# Editing a nanobody against a Bacteroidales DUF3127 protein

The surface covered by the binder, a 118-residue nanobody, was made mostly of β-strands, with aromatic side chains lying among charged and polar ones. It belonged to the target, a DUF3127 domain-containing protein from Bacteroidales. All structures and changes in binding described here were computed, and none was measured.

Target sequence: MEIKGRIIHVLPLQEGVSKAGNPWKKQEYVLETEEQYPRKVCFNLFGDKVDQYPAAIGDDVTVSFDLESREFNGRWYTDVRAWKIEKSAPAAQAVPDMPPMPNDIPPFPPAPAAPDLAPSSTDDLPF

Starting nanobody: QVQLQESGGGLVQAGGSLRLSCAASGTLSSSYMDGWYRQAPGKERELVAGIDFGGETIYADSVKSRFTISRDNAKNTVYLQMNSLKPEDTAVYYCAALDPFFDDADYWGQGTQVTVSS

Predicted structure:
Amino acid sequence: MEIKGRIIHVLPLQEGVSKAGNPWKKQEYVLETEEQYPRKVCFNLFGDKVDQYPAAIGDDVTVSFDLESREFNGRWYTDVRAWKIEKSAPAAQAVPDMPPMPNDIPPFPPAPAAPDLAPSSTDDLPF
Amino acid sequence: QVQLQESGGGLVQAGGSLRLSCAASGTLSSSYMDGWYRQAPGKERELVAGIDFGGETIYADSVKSRFTISRDNAKNTVYLQMNSLKPEDTAVYYCAALDPFFDDADYWGQGTQVTVSS
């Protein structure tokens, strides 16, 4: 399944080590659709896909995802698990050092994954 | 890494009240279900109460109407108000944030003892 929209939130990275000793990570994003009445969709990337498909607030994207529901403590929850994020080419209003290309890394100098720069000792709290 | 820290446990007489707190050291995703679990000696850990990000709550039948779970998102803290305590409520109480889809992505506190004397 695919959905198009703009990334409006990059939620805090979740990470740890499983009981089997394997590191894991999970990155959530919120996408807003471009419909007449925009809808918000929260989706996640898990594992290596977190690093393979970085995205930033303001990116126009097409997200490929799967749906799965599970019961947990008497309630049903639905997972929106992305397996691919494709970024749209920049609008022509930008003048990059090189032509926009499909599936390109965003132009420097904003780092293509700058929002996942170590927010290091900064106080910009996600919440 | 998010860490969960319980507080507010202790000794209380039957019929009394306690309020447990669970502070998280970081922000959890909205997909996590926050909850309180308890384990009495020789028994399995059981769900006491849960609250999702939308504020929907669930309770074990044994604590329904006596216990209230709540969350303060500004303080990143989950509370369990325990009223009309019974000796049967004596247990170690654990705060947890559980991922419904990835069993290994769970966070657990160290536990706090609640002892209800008759």
């Amino acid at each position: 399944m695919e959905i198009k929209g703009r990334i409006i939130h990059v939620l805090p990275l979740q990470e740890g080590v499983s009981k089997a000793g394997n590191p894991w990570k999970k990155q959530e994003y919120v996408l807003e659709t471009e419909e007449q009445y925009p809808r918000k969709v929260c989706f996640n990337l898990f594992g290596d896909k977190v690093d393979q498909y970085p995205a930033a607030i303001g990116d126009d994207v097409t997200v490929s995802f799967d749906l799965e529901s599970r019961e947990f403590n008497g309630r049903w929850y639905t997972d929106v698990r992305a397996w691919k994020i494709e970024k749209s080419a920049p609008a022509a209003q930008a003048v990059p050092d090189m032509p926009p290309m499909p599936n390109d890394i965003p132009p420097f100098p904003p780092a293509p994954a700058a929002p996942d720069l170590a927010p290091s000792s900064t106080d910009d709290l996600p919440f | 890494q998010v860490q969960l820290q319980e507080s507010g446990g202790g000794l209380v007489q039957a019929g009394g009240s306690l309020r447990l707190s669970c502070a998280a050291s970081g922000t959890l995703s909205s997909s996590y279900m926050d909850g309180w679990y308890r384990q009495a000696p020789g028994k399995e850990r059981e769900l006491v109460a849960g609250i999702d990000f939308g504020g929907e709550t669930i309770y074990a039948d044994s604590v329904k109407s006596r216990f209230t779970i709540s969350r303060d998102n500004a303080k990143n803290t989950v509370y369990l108000q325990m009223n009309s305590l019974k000796p049967e409520d004596t247990a170690v109480y654990y705060c947890a944030a559980l991922d419904p889809f990835f069993d290994d992505a769970d966070y657990w506190g160290q536990g706090t003892q609640v002892t209800v004397s008759s």

Residues are numbered sequentially along each chain, without an antibody numbering scheme. In the starting model, the binder's CDR1 reached target Gln14, Lys26 and Glu28, CDR2 lay against target Arg75, and CDR3 spanned target Trp24, Phe46, Phe72 and Tyr77. Each trial was made on the best design so far, called the baseline, and compared with it.

## F102K/D103W

Both edits fell in CDR3, where binder Phe102 rested on target Phe46 and Asp103 only grazed target Arg70. The variant ranked worse and was dropped. It could not be placed reliably on the target, so its contacts were unknown. Losing an aromatic pairing or adding a bulky indole might have been responsible.

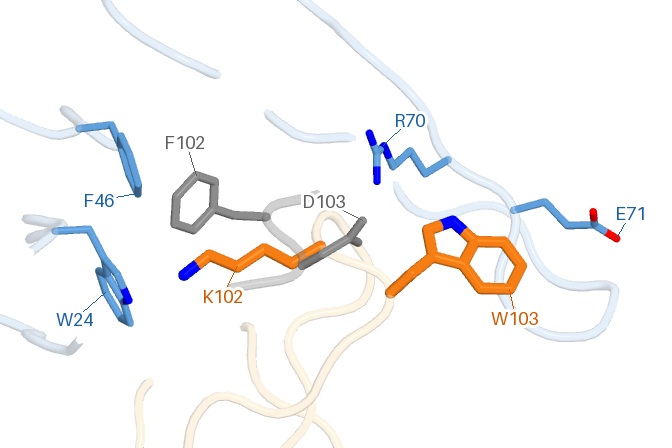
F102K/D103W near target Trp24, Phe46 and Arg70, with old side chains gray, new ones orange and target residues blue. Dashes in these pictures mark polar contacts in a single prediction; the text follows the consensus of the predictions, so the two can differ.

## F102Y/D104E

Binder Phe102, on target Phe46, was changed along with Asp104, which touched target Ser18 and hydrogen-bonded through the backbone with Trp24. The pair was predicted to be beneficial and became the baseline. Tyr102 kept target Phe46, reached Lys26, Asp79 and Arg81, and hydrogen-bonded to Asn44 and Asp79. Glu104 added packing against target Trp24 and Phe46. A hydroxyl plausibly suited the polar residues around Phe46, although the edits were not separated.

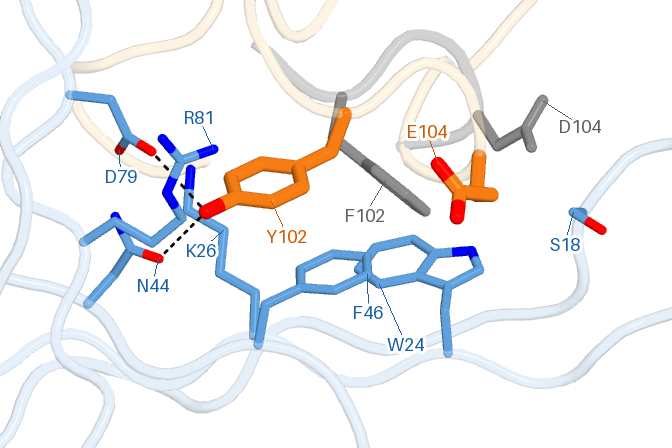
F102Y/D104E with target Trp24, Asn44, Phe46 and Asp79.

## F101I

Binder Phe101 in CDR3 lay across target Ser69, Arg70, Tyr77, Thr78 and Asp79. Its replacement was predicted to be neutral, and the baseline stayed. Ile101 packed against only target Tyr77 and Asp79, with a backbone hydrogen bond to Arg70. Neighbouring binder Pro100 gained contact with target Phe72 and Tyr77, perhaps compensating for the smaller side chain.

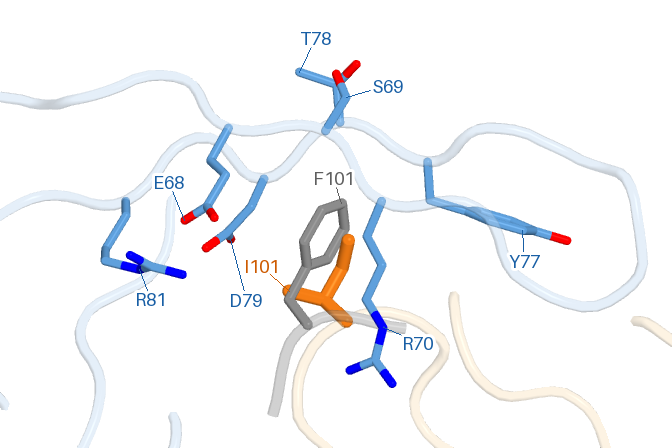
F101I with target Ser69, Arg70, Tyr77 and Asp79.

## E104V/A105T

In CDR3, binder Glu104 touched target Ser18, Trp24 and Phe46, while Ala105 sat against Trp24. The predicted effect was negative, and neither edit was kept. The binder moved, Val104 fell short of target Phe46, and Thr105 picked up that contact. Adjacent β-branched residues may have constrained the loop, but the contacts offered no clear explanation.

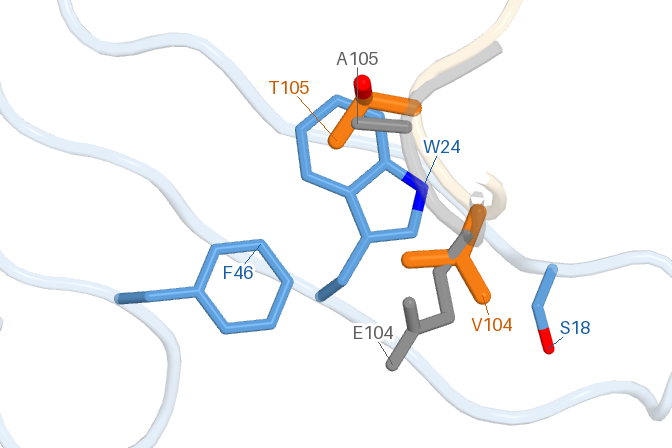
E104V/A105T with target Ser18, Trp24 and Phe46.

## E56N/A105M

Binder Glu56 in CDR2 leaned on target Arg75, and Ala105 touched only target Trp24. This variant ranked better and was carried forward. In an altered pose, Asn56 kept target Arg75 and hydrogen-bonded to Tyr77, while Met105 extended across target Trp24, Lys26 and Phe46. The gain came despite a lost salt bridge between binder Asp52 and target Arg75. Flexible methionine may have covered the aromatic patch better, though either edit could have contributed.

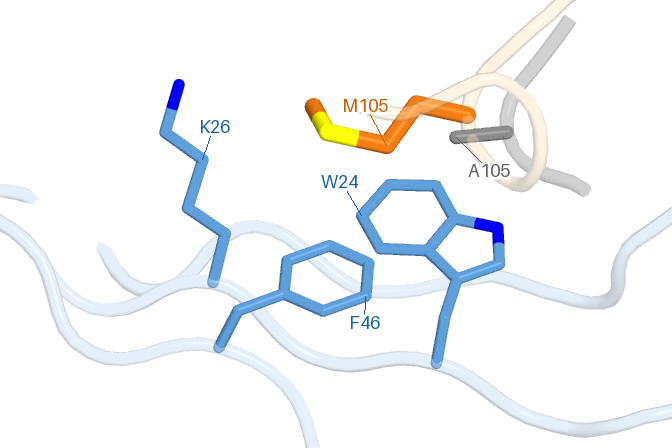
A105M with target Trp24, Lys26 and Phe46, the old binder superimposed on the new pose.

## Y32V

Binder Tyr32 in CDR1 made only marginal contact with target Trp24. Valine was predicted to stabilize the complex and entered the baseline. Val32 had no persistent target contact, but the binder resettled: Thr27 regained target Pro12 and formed a backbone hydrogen bond with Gln14, and Asp52 recovered its salt bridge to target Arg75. Although some other contacts were lost, removing the ring probably helped indirectly, through the seating of the loops.

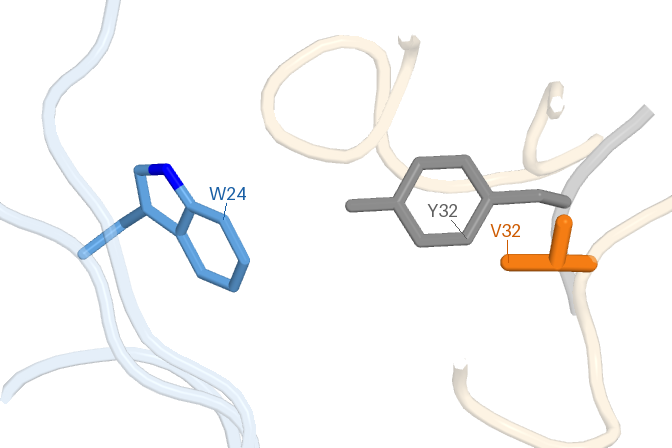
Y32V with target Trp24.

## P100V

Binder Pro100 in CDR3 lay against target Phe72 and formed a backbone hydrogen bond with Arg70. The edit was predicted to be deleterious and was discarded. Val100 kept the hydrogen bond but exchanged target Phe72 for Tyr77, and binder Phe101 lost target Glu68. Proline's ring may have both fitted Phe72 and restrained the loop.

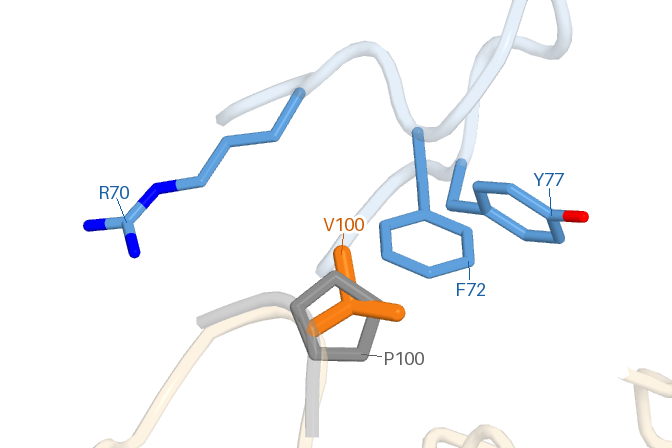
P100V with target Arg70, Phe72 and Tyr77.

## V32F/P100I

Binder Val32 had no lasting partner, whereas Pro100 met target Arg70 and Phe72. The variant ranked about level with the baseline, which was retained. Phe32 just brushed target Gln14, and Ile100 traded target Phe72 for Tyr77. As the binder repositioned, Phe101 gained backbone hydrogen bonds with target Arg70 and Arg81, and Asp103 formed a salt bridge with Arg70. These may have offset the losses, which included the contact of binder Met33 with target Tyr77.

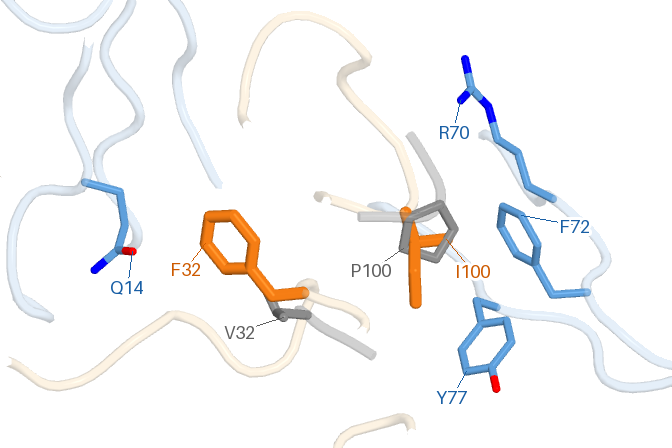
V32F/P100I with target Gln14, Arg70, Phe72 and Tyr77.

## S29R

Binder Ser29 in CDR1 hydrogen-bonded with target Glu28 and, through the backbone, with Gln14. No appreciable change was predicted, so serine stayed. Arg29 lay against target Trp24 instead, and the displaced binder lost hydrogen bonds from Thr27 to target Gln14 and from Ser31 to target Lys26. New packing, including binder Phe53 against target Tyr77, apparently balanced the lost polar contacts.

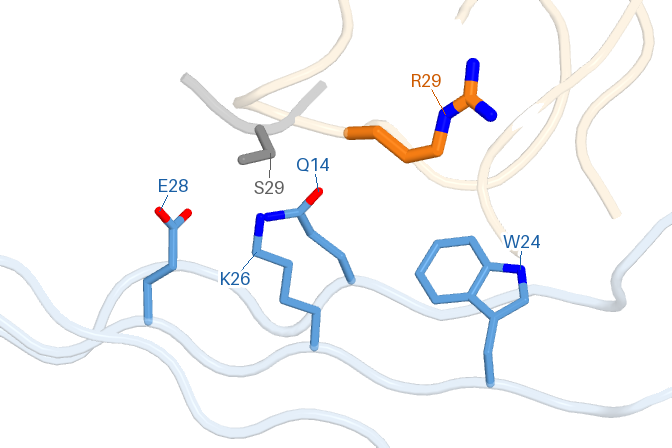
S29R with target Gln14, Trp24, Lys26 and Glu28.

## G54Y/P100I

Binder Gly54 in CDR2 did not engage the target, and Pro100 contacted target Arg70 and Phe72. Together the edits were predicted to destabilize the complex, and the baseline stood. Tyr54 found no partner, and Ile100 again favored target Tyr77 over Phe72. The binder shifted, and Ser29 lost its hydrogen bond to target Glu28. Removing either glycine or proline could have changed a loop's shape.

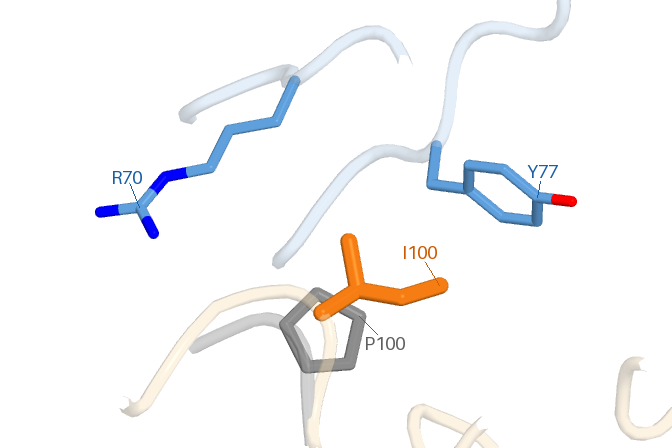
P100I with target Arg70 and Tyr77, the old binder overlaid on the new pose.

## M33I/N56D

Binder Met33 in CDR1 sat against target Phe72 and Tyr77, and Asn56 against target Arg75. The predicted effect was positive, making this the new baseline. Ile33 kept both aromatic partners, and Asp56 added a salt bridge to Arg75, a natural match for its carboxylate. Binder Ser29 and Ser30 also gained hydrogen bonds with target Lys26 and Glu28, respectively. This trial alone could not apportion the credit.

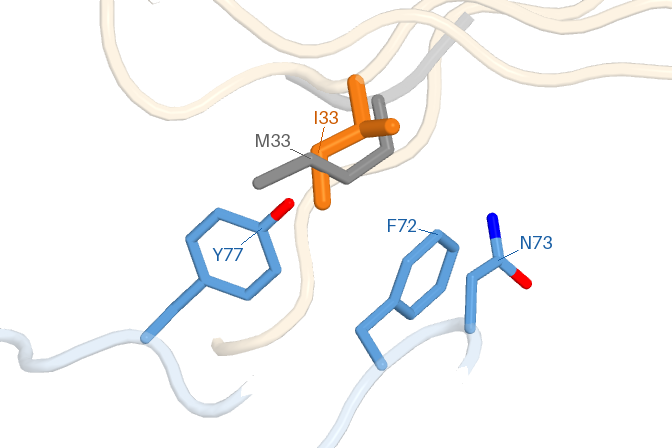
M33I with target Phe72, Asn73 and Tyr77.

## P100I

Binder Pro100 now touched both target Phe72 and Tyr77, besides its backbone hydrogen bond with Arg70. With isoleucine as the only edit, the design ranked far worse, and proline was retained. Ile100 packed against target Arg70 and Tyr77 but left Phe72, while binder Ser29 and Ser30 lost hydrogen bonds with target Glu28. Every replacement of Pro100 had given up Phe72, suggesting a real cost that the rearrangement in V32F/P100I may have masked.

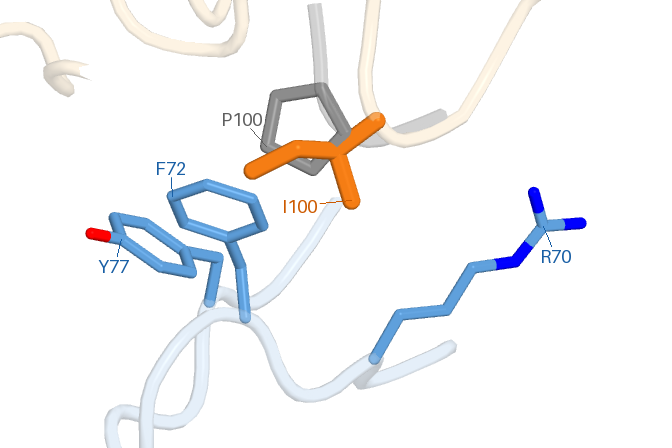
P100I with target Arg70, Phe72 and Tyr77.

## I33M

Binder Ile33, against target Phe72 and Tyr77, was returned to methionine with Asp56 left in place. The reversal was predicted to be deleterious and was not adopted. Met33 touched the same rings, although binder Asp56 lost its packing against target Arg75. Isoleucine therefore contributed in its own right, perhaps because its more rigid shape fitted the rings better.

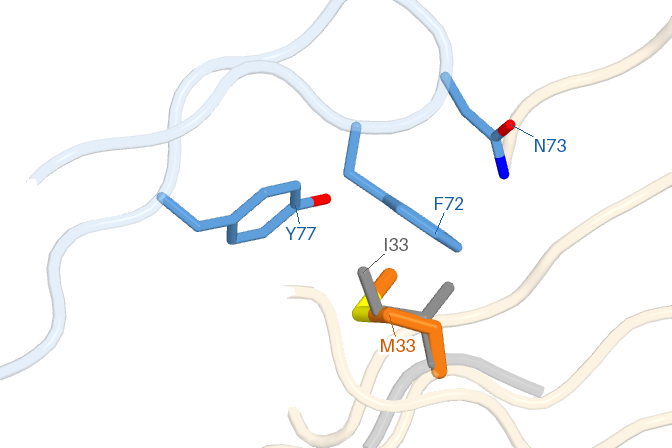
I33M with target Phe72, Asn73 and Tyr77.

## D56N/D106E

Binder Asp56 formed a salt bridge with target Arg75, whereas Asp106 in CDR3 had no regular partner. The predicted effect was strongly negative, and both aspartates stayed. No dependable binding arrangement emerged. Asparagine could not form the salt bridge, but earlier baselines had tolerated it, so the edit at 106 or the combination may also have mattered.

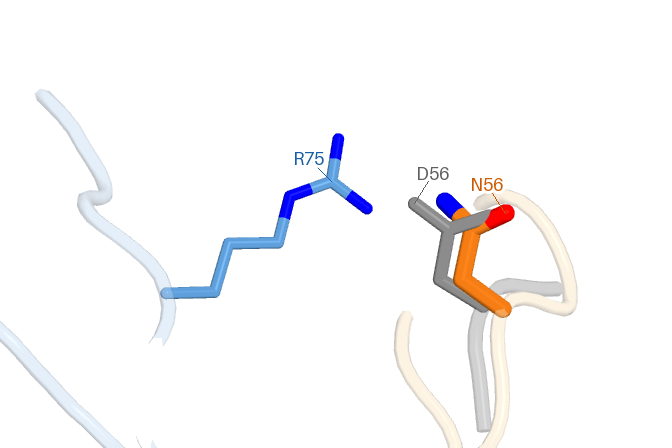
D56N with target Arg75, the variant superimposed on the earlier design's pose.

## F53Y/F101L

Binder Phe53 in CDR2 made no consistent contact, while Phe101 covered target Glu68 to Arg70 and Tyr77 to Asp79. The pair was predicted to destabilize the complex greatly and was rejected. Tyr53 gained no partner, and Leu101 packed only along target Tyr77 to Asp79, with a backbone hydrogen bond to Arg70. The binder moved, and Thr27 and Ser29 lost their backbone hydrogen bonds with target Gln14. Because F101I had been neutral, loss of the ring alone was an insufficient explanation.

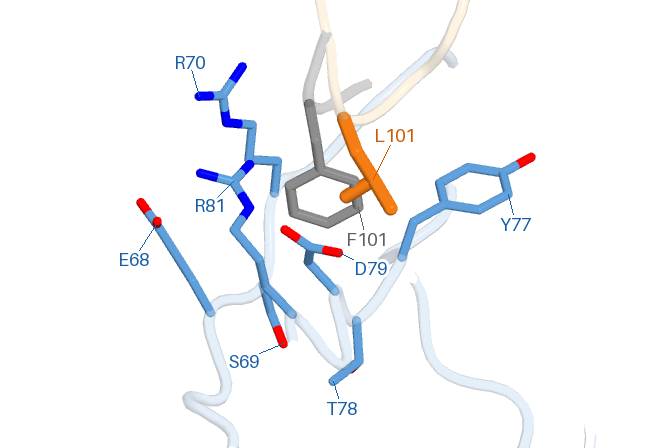
F53Y/F101L shown at position 101, with target Glu68, Arg70, Tyr77 and Asp79.

## Y32V/M33I/E56D/F102Y/D104E/A105M

The best design overall was the baseline established by M33I/N56D. It ranked far better than the start, and its interface was predicted with confidence.

Final nanobody: QVQLQESGGGLVQAGGSLRLSCAASGTLSSSVIDGWYRQAPGKERELVAGIDFGGDTIYADSVKSRFTISRDNAKNTVYLQMNSLKPEDTAVYYCAALDPFYDEMDYWGQGTQVTVSS

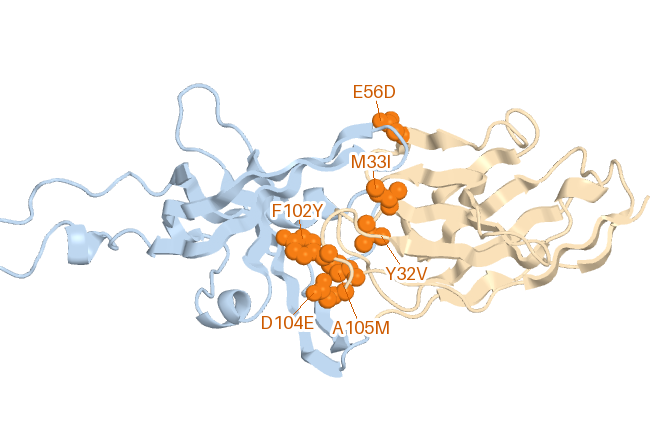
The whole final complex, with the target pale blue, the binder pale orange and side chains that differ from the start as orange spheres.

## What the predictions favored

At target Phe72 and Tyr77, the predictions favored compact hydrophobic side chains, namely binder Ile33 and Pro100, supported by Leu98. Binder Phe101 covered the adjacent strands, although isoleucine was tolerated there. Around target Phe46, they favored a ring with a hydroxyl, with binder Tyr102 reaching target Asn44, Asp79 and Arg81. Long, flexible side chains at binder 104 and 105 lay against target Trp24. Support for positions 102, 104 and 105 came only from paired edits.

Binder acids met the target's basic residues, with Asp52 and Asp56 at Arg75 and Asp99 at Lys26. Small polar residues at binder 27 and 29 to 31 hydrogen-bonded with target Gln14, Lys26 and Glu28, and valine was preferred to tyrosine at binder 32.

The predictions argued most clearly against replacing binder Pro100 or restoring Met33. They also disfavored F102K/D103W, E104V/A105T and D56N/D106E as pairs, and tyrosine at binder 53 or 54 found no partner on the target.